# Designing an antibody Fv against the bacterial addiction module toxin RelE

Target, RelE: MLKPIIWIGSSLKDLKEFPKEVQREFGYALCQAQMNKKHHRTNPLKGFDGVMEIVSDYDKDTYRGIYTYKLGVNIYVLHTFKKKSKKGIKTPKEEIEVIKQRLKRAKEIAEGK

Starting Fv, numbered sequentially along each chain: VH: QVQLVQSGAEVKKPGASVKVSCKASGYGVEYFEIHWVRQAPGQGLEWIGKIFIGNGATHFNQKFEDRATLTVDRSTSTVYMELSSLRSEDTAVYYCAKSSVLFEFYWGQGTTVTVSS VL: DIQMTQSPSSLSASVGDRVTITCRTSGNIDGQLAWYQQKPGKAPKLLIYNADLLEDAVPSRFSGSGSGTDYTLTISSLQPEDFATYYCQHQLGVDYTFGGGTKVEIK

Predicted complex (target, then binder):
Amino acid sequence: MLKPIIWIGSSLKDLKEFPKEVQREFGYALCQAQMNKKHHRTNPLKGFDGVMEIVSDYDKDTYRGIYTYKLGVNIYVLHTFKKKSKKGIKTPKEEIEVIKQRLKRAKEIAEGK
Amino acid sequence: QVQLVQSGAEVKKPGASVKVSCKASGYGVEYFEIHWVRQAPGQGLEWIGKIFIGNGATHFNQKFEDRATLTVDRSTSTVYMELSSLRSEDTAVYYCAKSSVLFEFYWGQGTTVTVSS
Amino acid sequence: DIQMTQSPSSLSASVGDRVTITCRTSGNIDGQLAWYQQKPGKAPKLLIYNADLLEDAVPSRFSGSGSGTDYTLTISSLQPEDFATYYCQHQLGVDYTFGGGTKVEIK
């Protein structure tokens, strides 16, 4: 059976504002994660244990989706955001702080709190 | 865009079986999770179970585990729900519904199953 | 299994009334709850998902709230087209269970 998805904070609402092609690619990647598979557009997120990053390029912008795969029986989507092409390749510090905050929340949920 | 088309109405006698189809189409159909829900006349919604089109994995409401079978023909993206040992209380409208990780919910048009002697 | 208790089972209201429907669960579902509207002879229509997110094209007079085991659907000013039956549904884990429904009738 597929692992359930839990969307943390505004991650689902934010994703719904992205282009439909990006939404579909994230949906595919997350469905593969639900089956314990890795989509080819995902990579481990540097500095985090058990956290993956989905990368979707569309119309010169890059969209990123951050999810866990090692917290109990669920997949937690922590953050979805757009990274404009004129920025560097690194994740901005403000997005990292959102990820840290929401990872803490996901761990609390996984522990039954 | 997403479409769920169900087979036509069925009339069955007690003790028989019924098999209802639900053809799914749309972008990413191989990743659809198809749910079956029924509604007896004047009654509420009752979840029967679900099947993942991609690999045929199933999960059932405990009430139906011994009588319900869900299968998929992946080549046509058609899901089948079979309910055996029918009783008059199985008279209901049977719906298939698609869910996704993005909470995109689509319902089929419903299939009326009538069980009478 | 998570049990769903929806209340009231029916209510009578007038156009313009504020209507509140509750759904209580036997265990924590972490906001994994949807609200549906159903009119006679029609398939259910999704209104609210993830406890408080409004489905596209659903009027803003509908809102959802709640957490843990207690959830609420609110219609801020009832309209003629809102007379229907409303269902909650939890989606936590692999089980999907509906509440018993609330029939909203014209007074």

All structures and binding outcomes here were predicted by computation, not measured.

## CDR-H3 and the surface around target Trp7

The first mutant combined VH Glu33Tyr, Thr58Tyr and Leu102Ser. VH Glu33 had grazed target Leu2, VH Thr58 had no steady contact, and VH Leu102 had rested on target Trp7 and Gln23, its backbone hydrogen-bonding to Lys16. Predicted binding was sharply down. No reliable complex emerged, possibly because serine removed a hydrophobic anchor.

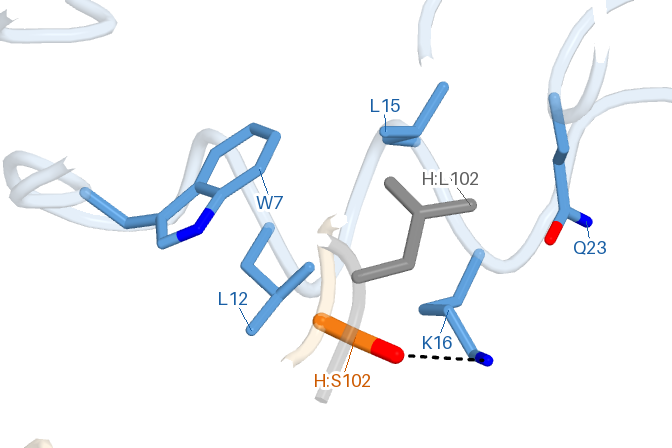
VH Leu102Ser is shown with the old side chain gray, the new one orange, and target residues, including Trp7, Lys16 and Gln23, blue. The close-ups each come from a single predicted structure, whose polar contacts are dashed; the discussion ignores those that don't recur across predictions.

Again from the starting design came VH Ala57Asp and Leu102Phe with VL Val94Tyr. VH Ala57 had brushed target Met1, VL Val94 had brushed Leu2, and VH Leu102 lay as before. This was probably a better binder, and it became the reference for further changes. VH Phe102 added packing against target Leu12, Leu15, Lys16 and Gly27, suggesting that its ring filled the hollow more completely. VH Asp57 hydrogen-bonded to target Met1's backbone, VL Tyr94 covered Met1 and Pro4, and VH Glu104 gained a salt bridge to Lys16.

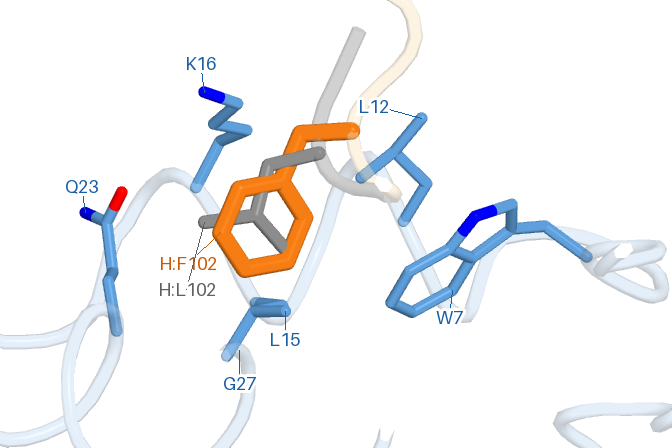
VH Leu102Phe is shown among target Trp7, Leu12, Leu15 and Gly27.

VH Tyr31Trp and Val101Ile with VL Leu53Ile replaced residues touching, respectively, target Tyr28 and Cys31, Ile5, and Leu12 and Lys13. The mutant was expected to bind about as tightly as the reference, which stayed. VH Trp31 traded target Cys31 for Met35, VH Ile101 added Gly27, Leu30 and Cys31, and VL Ile53 kept both partners. Similar chemistry apparently served equally well.

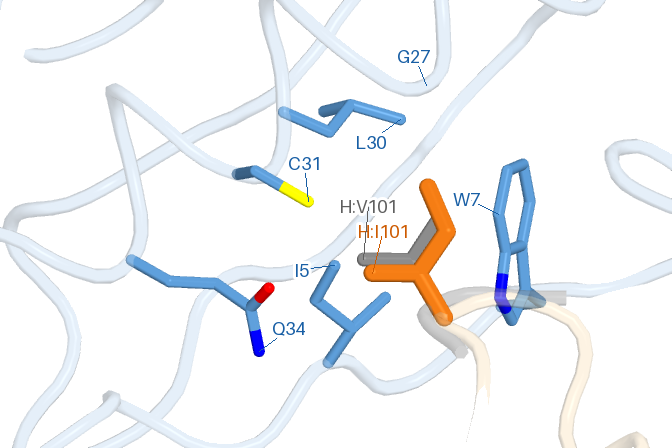
VH Val101Ile appears beside target Ile5, Gly27, Leu30 and Cys31.

## The target's N-terminus and C-terminal helix

VH Phe52Tyr came with VL Gly93Asp and Tyr94Phe. VH Phe52 had contacted target Leu2, Cys31 and Met35, VL Gly93 had grazed Pro4, and VL Tyr94 had covered Met1 and Pro4. In short, the prediction was far worse. Without a dependable pose the cause was unclear, though new polar groups beside nonpolar surfaces may have been costly.

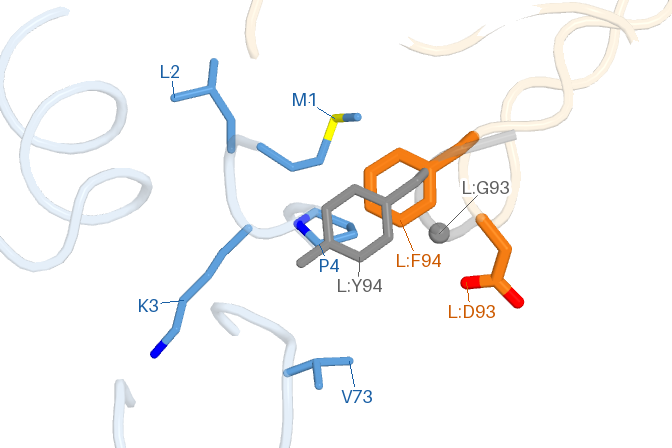
VL Tyr94Phe and Gly93Asp appear near target Met1, Leu2 and Pro4.

VH Asp57Asn and VL Asp30Tyr replaced two acids. The first had hydrogen-bonded to target Met1; the second had formed a salt bridge with Arg105 and touched Ile109. Modelled binding was far better, making this the reference. VH Asn57 only grazed target Met1, VL Tyr30 lay against Ile109, and VH Tyr31 gained a hydrogen bond to Tyr28. A ring perhaps suited target Ile109 better than a charge, although neither change was tested alone.

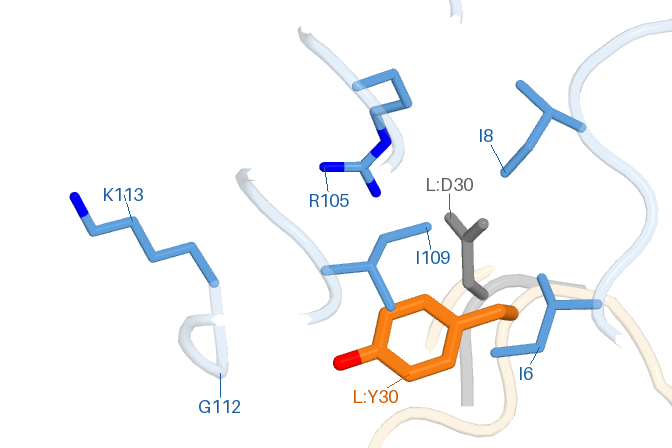
VL Asp30Tyr is drawn with target Ile6, Arg105 and Ile109.

## CDR-H3 and neighbouring loops

VH Phe102Tyr joined VL Gln32Lys and Leu53Trp. The old residues had touched, respectively, the target's Trp7 hollow, Ile6, and Leu12 and Lys13. Computed binding fell steeply. No trustworthy pose remained; a buried hydroxyl, an added charge or crowding could each have contributed.

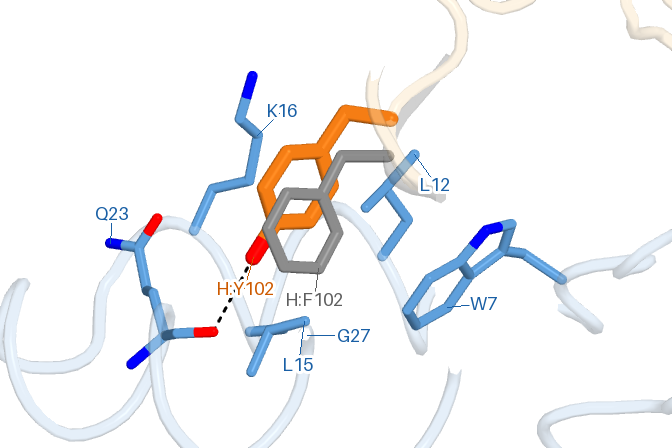
VH Phe102Tyr is shown with target Trp7, Leu12 and Leu15.

VH Phe103Leu with VL Gln32Tyr and Leu53Asp altered contacts with target Trp7, Ile6, and Leu12 and Lys13, respectively. The prediction marked this as probably a worse binder. VH Leu103 touched target Trp7 and Leu12, and VL Tyr32 hydrogen-bonded to Trp7's backbone, but VL Asp53 and VL Asn50 both lost Leu12. A carboxylate plausibly made a poor neighbour for that leucine.

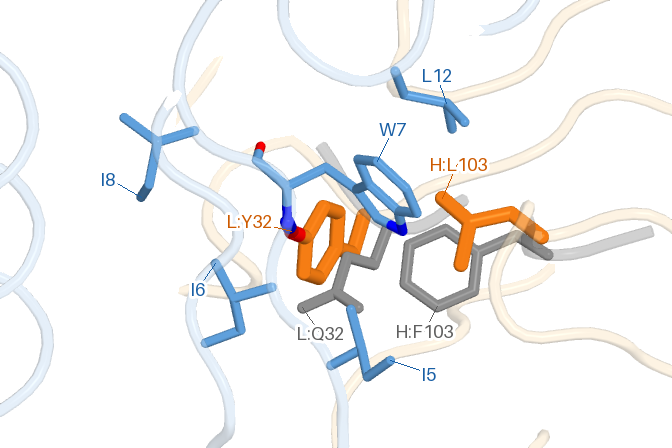
VL Gln32Tyr and VH Phe103Leu appear beside target Ile6, Trp7 and Leu12.

VH Tyr27Lys, Asn55Asp and Phe102Leu replaced residues that had, in turn, leaned on target Arg24, brushed Met1 and filled the Trp7 hollow. This mutant was expected to bind less tightly than the reference. VH Asp55 hydrogen-bonded to target Met1, but VH Lys27 disengaged, VH Leu102 kept only Trp7, and VH Val101 lost its backbone bond to Trp7. Poorer filling and repulsion from target Arg24 were plausible causes.

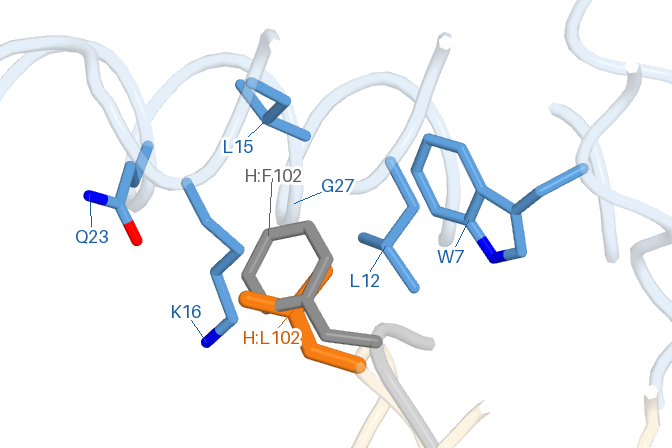
VH Phe102Leu is drawn among target Trp7, Leu12, Leu15 and Gln23.

Next came VH Asn57Asp, Thr58Lys and Phe103Gly. VH Asn57 had grazed target Met1, VH Thr58 had lacked a steady partner, and VH Phe103 had rested on Trp7. In a word, the prediction was better, and this became the reference. VH Asp57 packed against target Met1 and hydrogen-bonded to its backbone, VH Lys58 brushed it, and VH Gly103 made no lasting contact. The hold on Met1 may have helped; the contacts did not explain why the ring was dispensable.

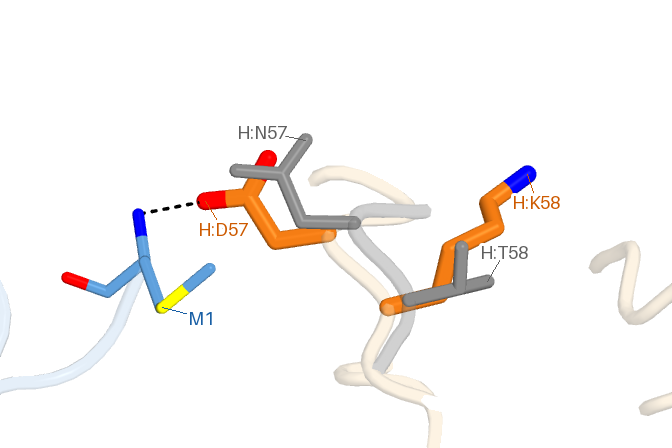
VH Asn57Asp and Thr58Lys are shown beside target Met1.

## CDR-H1 and the helix bearing target Tyr28

VH Tyr31Ile accompanied VL Gln32Phe and Tyr94Lys. VH Tyr31 had packed against target Tyr28, Cys31 and Met35, hydrogen-bonding to Tyr28. VL Gln32 had skimmed target Ile5 through Trp7, and VL Tyr94 had covered Met1 and Pro4. Predicted binding was far worse than the reference's. No convincing pose formed, perhaps because two aromatic contacts went at once.

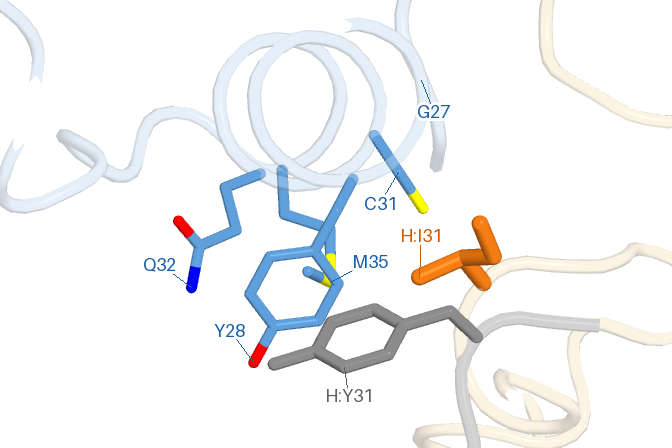
VH Tyr31Ile, laid onto the reference's pose, appears with target Tyr28, Cys31 and Met35.

VH Tyr31Trp and VL Tyr94Leu revisited those tyrosines, alongside VH Val101Ser, where valine had touched target Ile5 and Cys31 and bonded through its backbone to Trp7. Modelled binding was down. VH Trp31 kept its packing without the hydrogen bond, VH Ser101 exchanged packing for a hydrogen bond to target Gln34, and VL Leu94 lost Pro4. Since VH Trp31 had been tolerated earlier, the other changes seemed likelier causes.

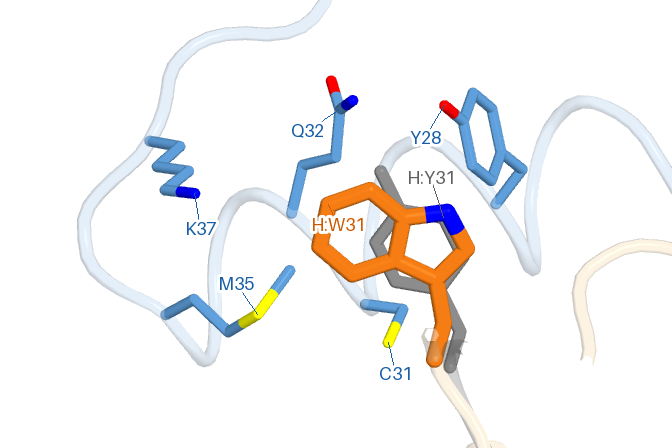
VH Tyr31Trp is shown against target Tyr28, Cys31 and Met35.

VH Tyr31Ser and VL Tyr30Trp replaced the ring on target Tyr28 and the ring on Ile6 and Ile109. This was computed to be probably a worse binder. VH Ser31 scarcely reached the helix, VL Trp30 traded target Ile6 for Lys113, and VL Tyr49 lost Lys16. Serine was presumably too small, though either change could have hurt.

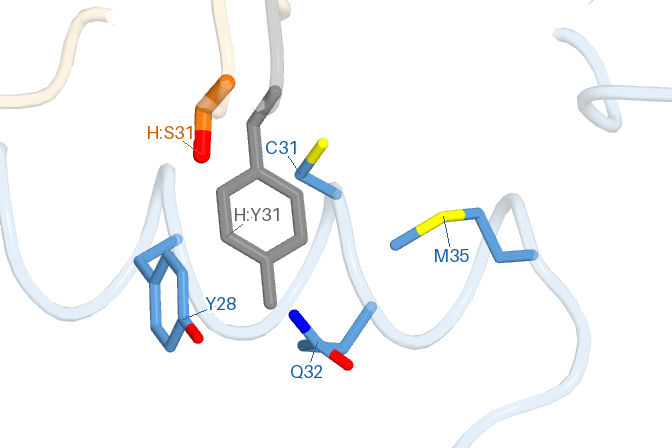
VH Tyr31Ser appears near target Tyr28, Cys31 and Met35.

VH Tyr31Gly and Asp57Gly with VL Tyr49Ser replaced side chains contacting, respectively, the target's Tyr28 helix, Met1, and Leu12 and Lys16. The mutant was predicted to bind less tightly than the reference. All three new residues made only glancing contact, and VH Tyr27 lost target Arg24. Packing gained elsewhere apparently could not compensate.

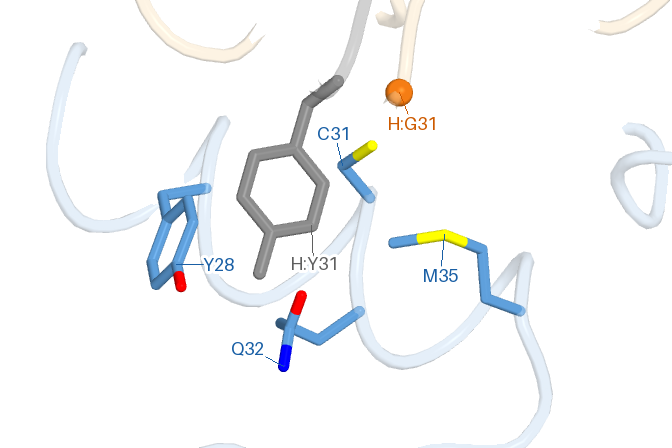
VH Tyr31Gly is drawn with target Tyr28, Cys31 and Met35.

## Around the target's Ile5–Trp7 strand

VH Val101Ile joined VL Tyr30Trp and Tyr49Asp. VH Val101 had engaged target Ile5, Trp7 and Cys31; VL Tyr30, Ile6 and Ile109; and VL Tyr49, Leu12 and Lys16. Put briefly, the prediction was much worse. VH Ile101 reached target Gly27 and Leu30, VL Trp30 left Ile6 for Arg105 and Lys113, and VL Asp49 and VL Glu55 formed salt bridges with Lys16. Those bridges seemingly could not offset the lost ring packing and the loss of VH Tyr31's hydrogen bond.

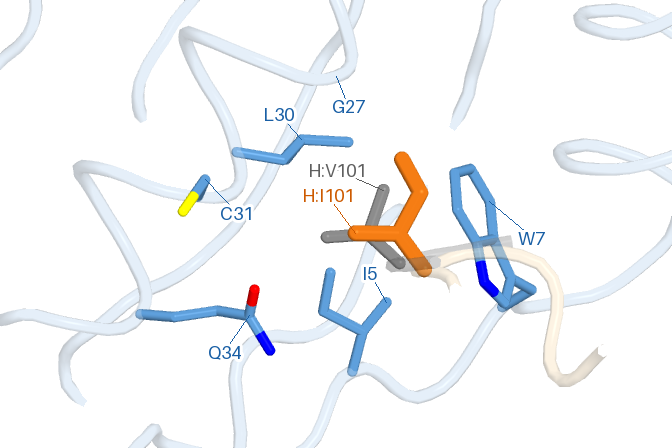
VH Val101Ile is shown among target Ile5, Trp7, Gly27 and Leu30.

VH Glu33Tyr came with VL Ile29Val and Leu92Phe. VH Glu33 had grazed target Leu2, VL Ile29 had no regular partner, and VL Leu92 had touched Ile6. Computed binding was on par with the reference, which was kept. VH Tyr33 packed against target Leu2 and VL Phe92 retained Ile6, but losses elsewhere, including VH Val101's bond to Trp7, may have cancelled any gain.

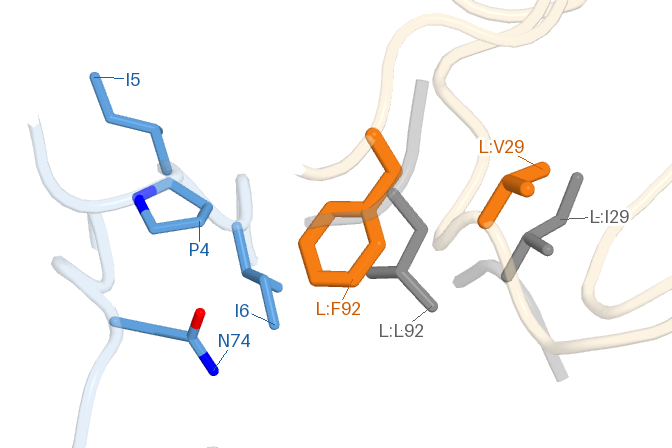
VL Leu92Phe and Ile29Val appear with target Pro4, Ile5 and Ile6.

VH Glu33Tyr, beside target Leu2, was then paired with VL Asp95Pro, at a position without steady contact. Predicted binding was down. VH Tyr33 reached target Leu2 and Cys31, while VH Tyr31 lost Cys31, Met35 and its hydrogen bond. The tyrosines may have competed for space, or proline may have distorted CDR-L3.

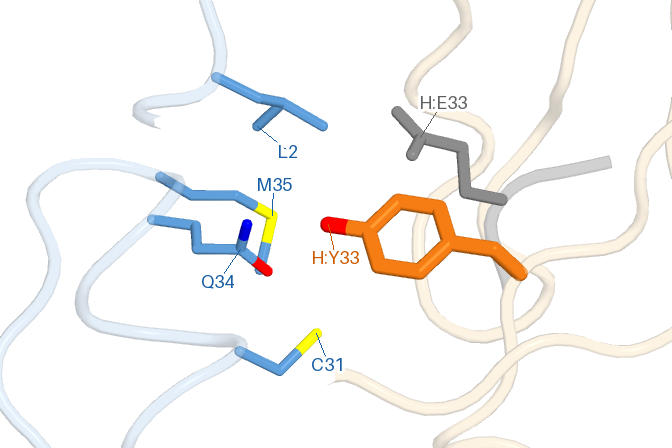
VH Glu33Tyr is drawn beside target Leu2, Cys31 and Met35.

VH Phe102Val with VL Gln32Trp and Tyr94Val changed residues that had, respectively, filled the target's Trp7 hollow, skimmed its strand, and covered Met1 and Pro4. This was predicted to be a far worse binder. No reliable pose emerged; the valines may have left gaps, or tryptophan may have crowded the strand.

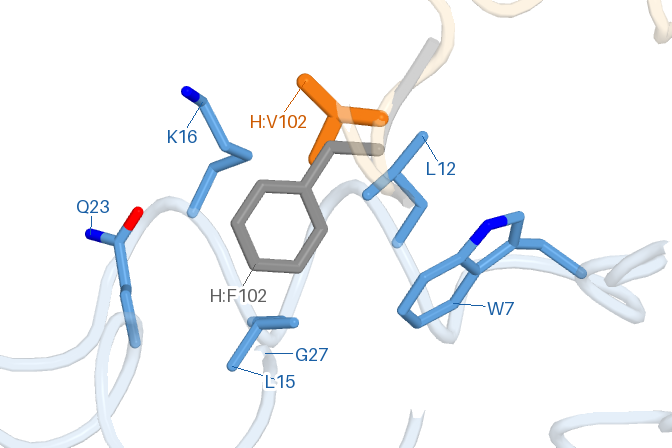
VH Phe102Val is shown among target Trp7, Leu12, Leu15 and Gly27.

## The whole interface

The best design carried VH Ala57Asp, Thr58Lys, Leu102Phe and Phe103Gly with VL Asp30Tyr and Val94Tyr. It was predicted to bind far better than the start, through a confidently modelled interface.

Final Fv: VH: QVQLVQSGAEVKKPGASVKVSCKASGYGVEYFEIHWVRQAPGQGLEWIGKIFIGNGDKHFNQKFEDRATLTVDRSTSTVYMELSSLRSEDTAVYYCAKSSVFGEFYWGQGTTVTVSS VL: DIQMTQSPSSLSASVGDRVTITCRTSGNIYGQLAWYQQKPGKAPKLLIYNADLLEDAVPSRFSGSGSGTDYTLTISSLQPEDFATYYCQHQLGYDYTFGGGTKVEIK

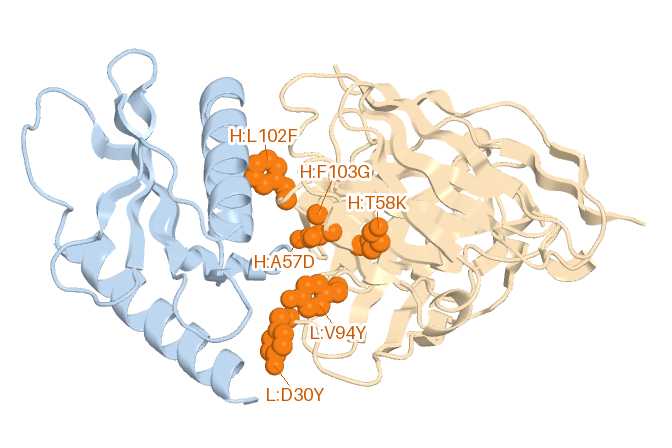
The final complex shows the target pale blue and the binder pale orange, with changed side chains as orange spheres.

The predictions favored a hydrophobic centre: phenylalanine at VH 102 against target Trp7, Leu12 and Leu15, and an aliphatic residue at VH 101 with its backbone bonded to Trp7. Around it they favored aromatic rings, with VH Tyr31 on target Tyr28, VH Tyr27 on Arg24, VH Phe52 on Leu2, Cys31 and Met35, VL Tyr30 on Ile6 and Ile109, VL Tyr49 on Leu12 and Lys16, and VL Tyr94 on Met1 and Pro4. Nonpolar residues suited VL 53 and VL 92, while the acids VH Asp57, VH Glu104 and VL Asp56 met target Met1, Lys16 and Lys20, respectively.

The predictions disfavored mutants that shrank those rings, replaced VL Gln32, or traded hydrophobic packing for polar contacts, although the ring at VH 103 could be spared. Because changes always came in groups, each preference for a single position remained an inference.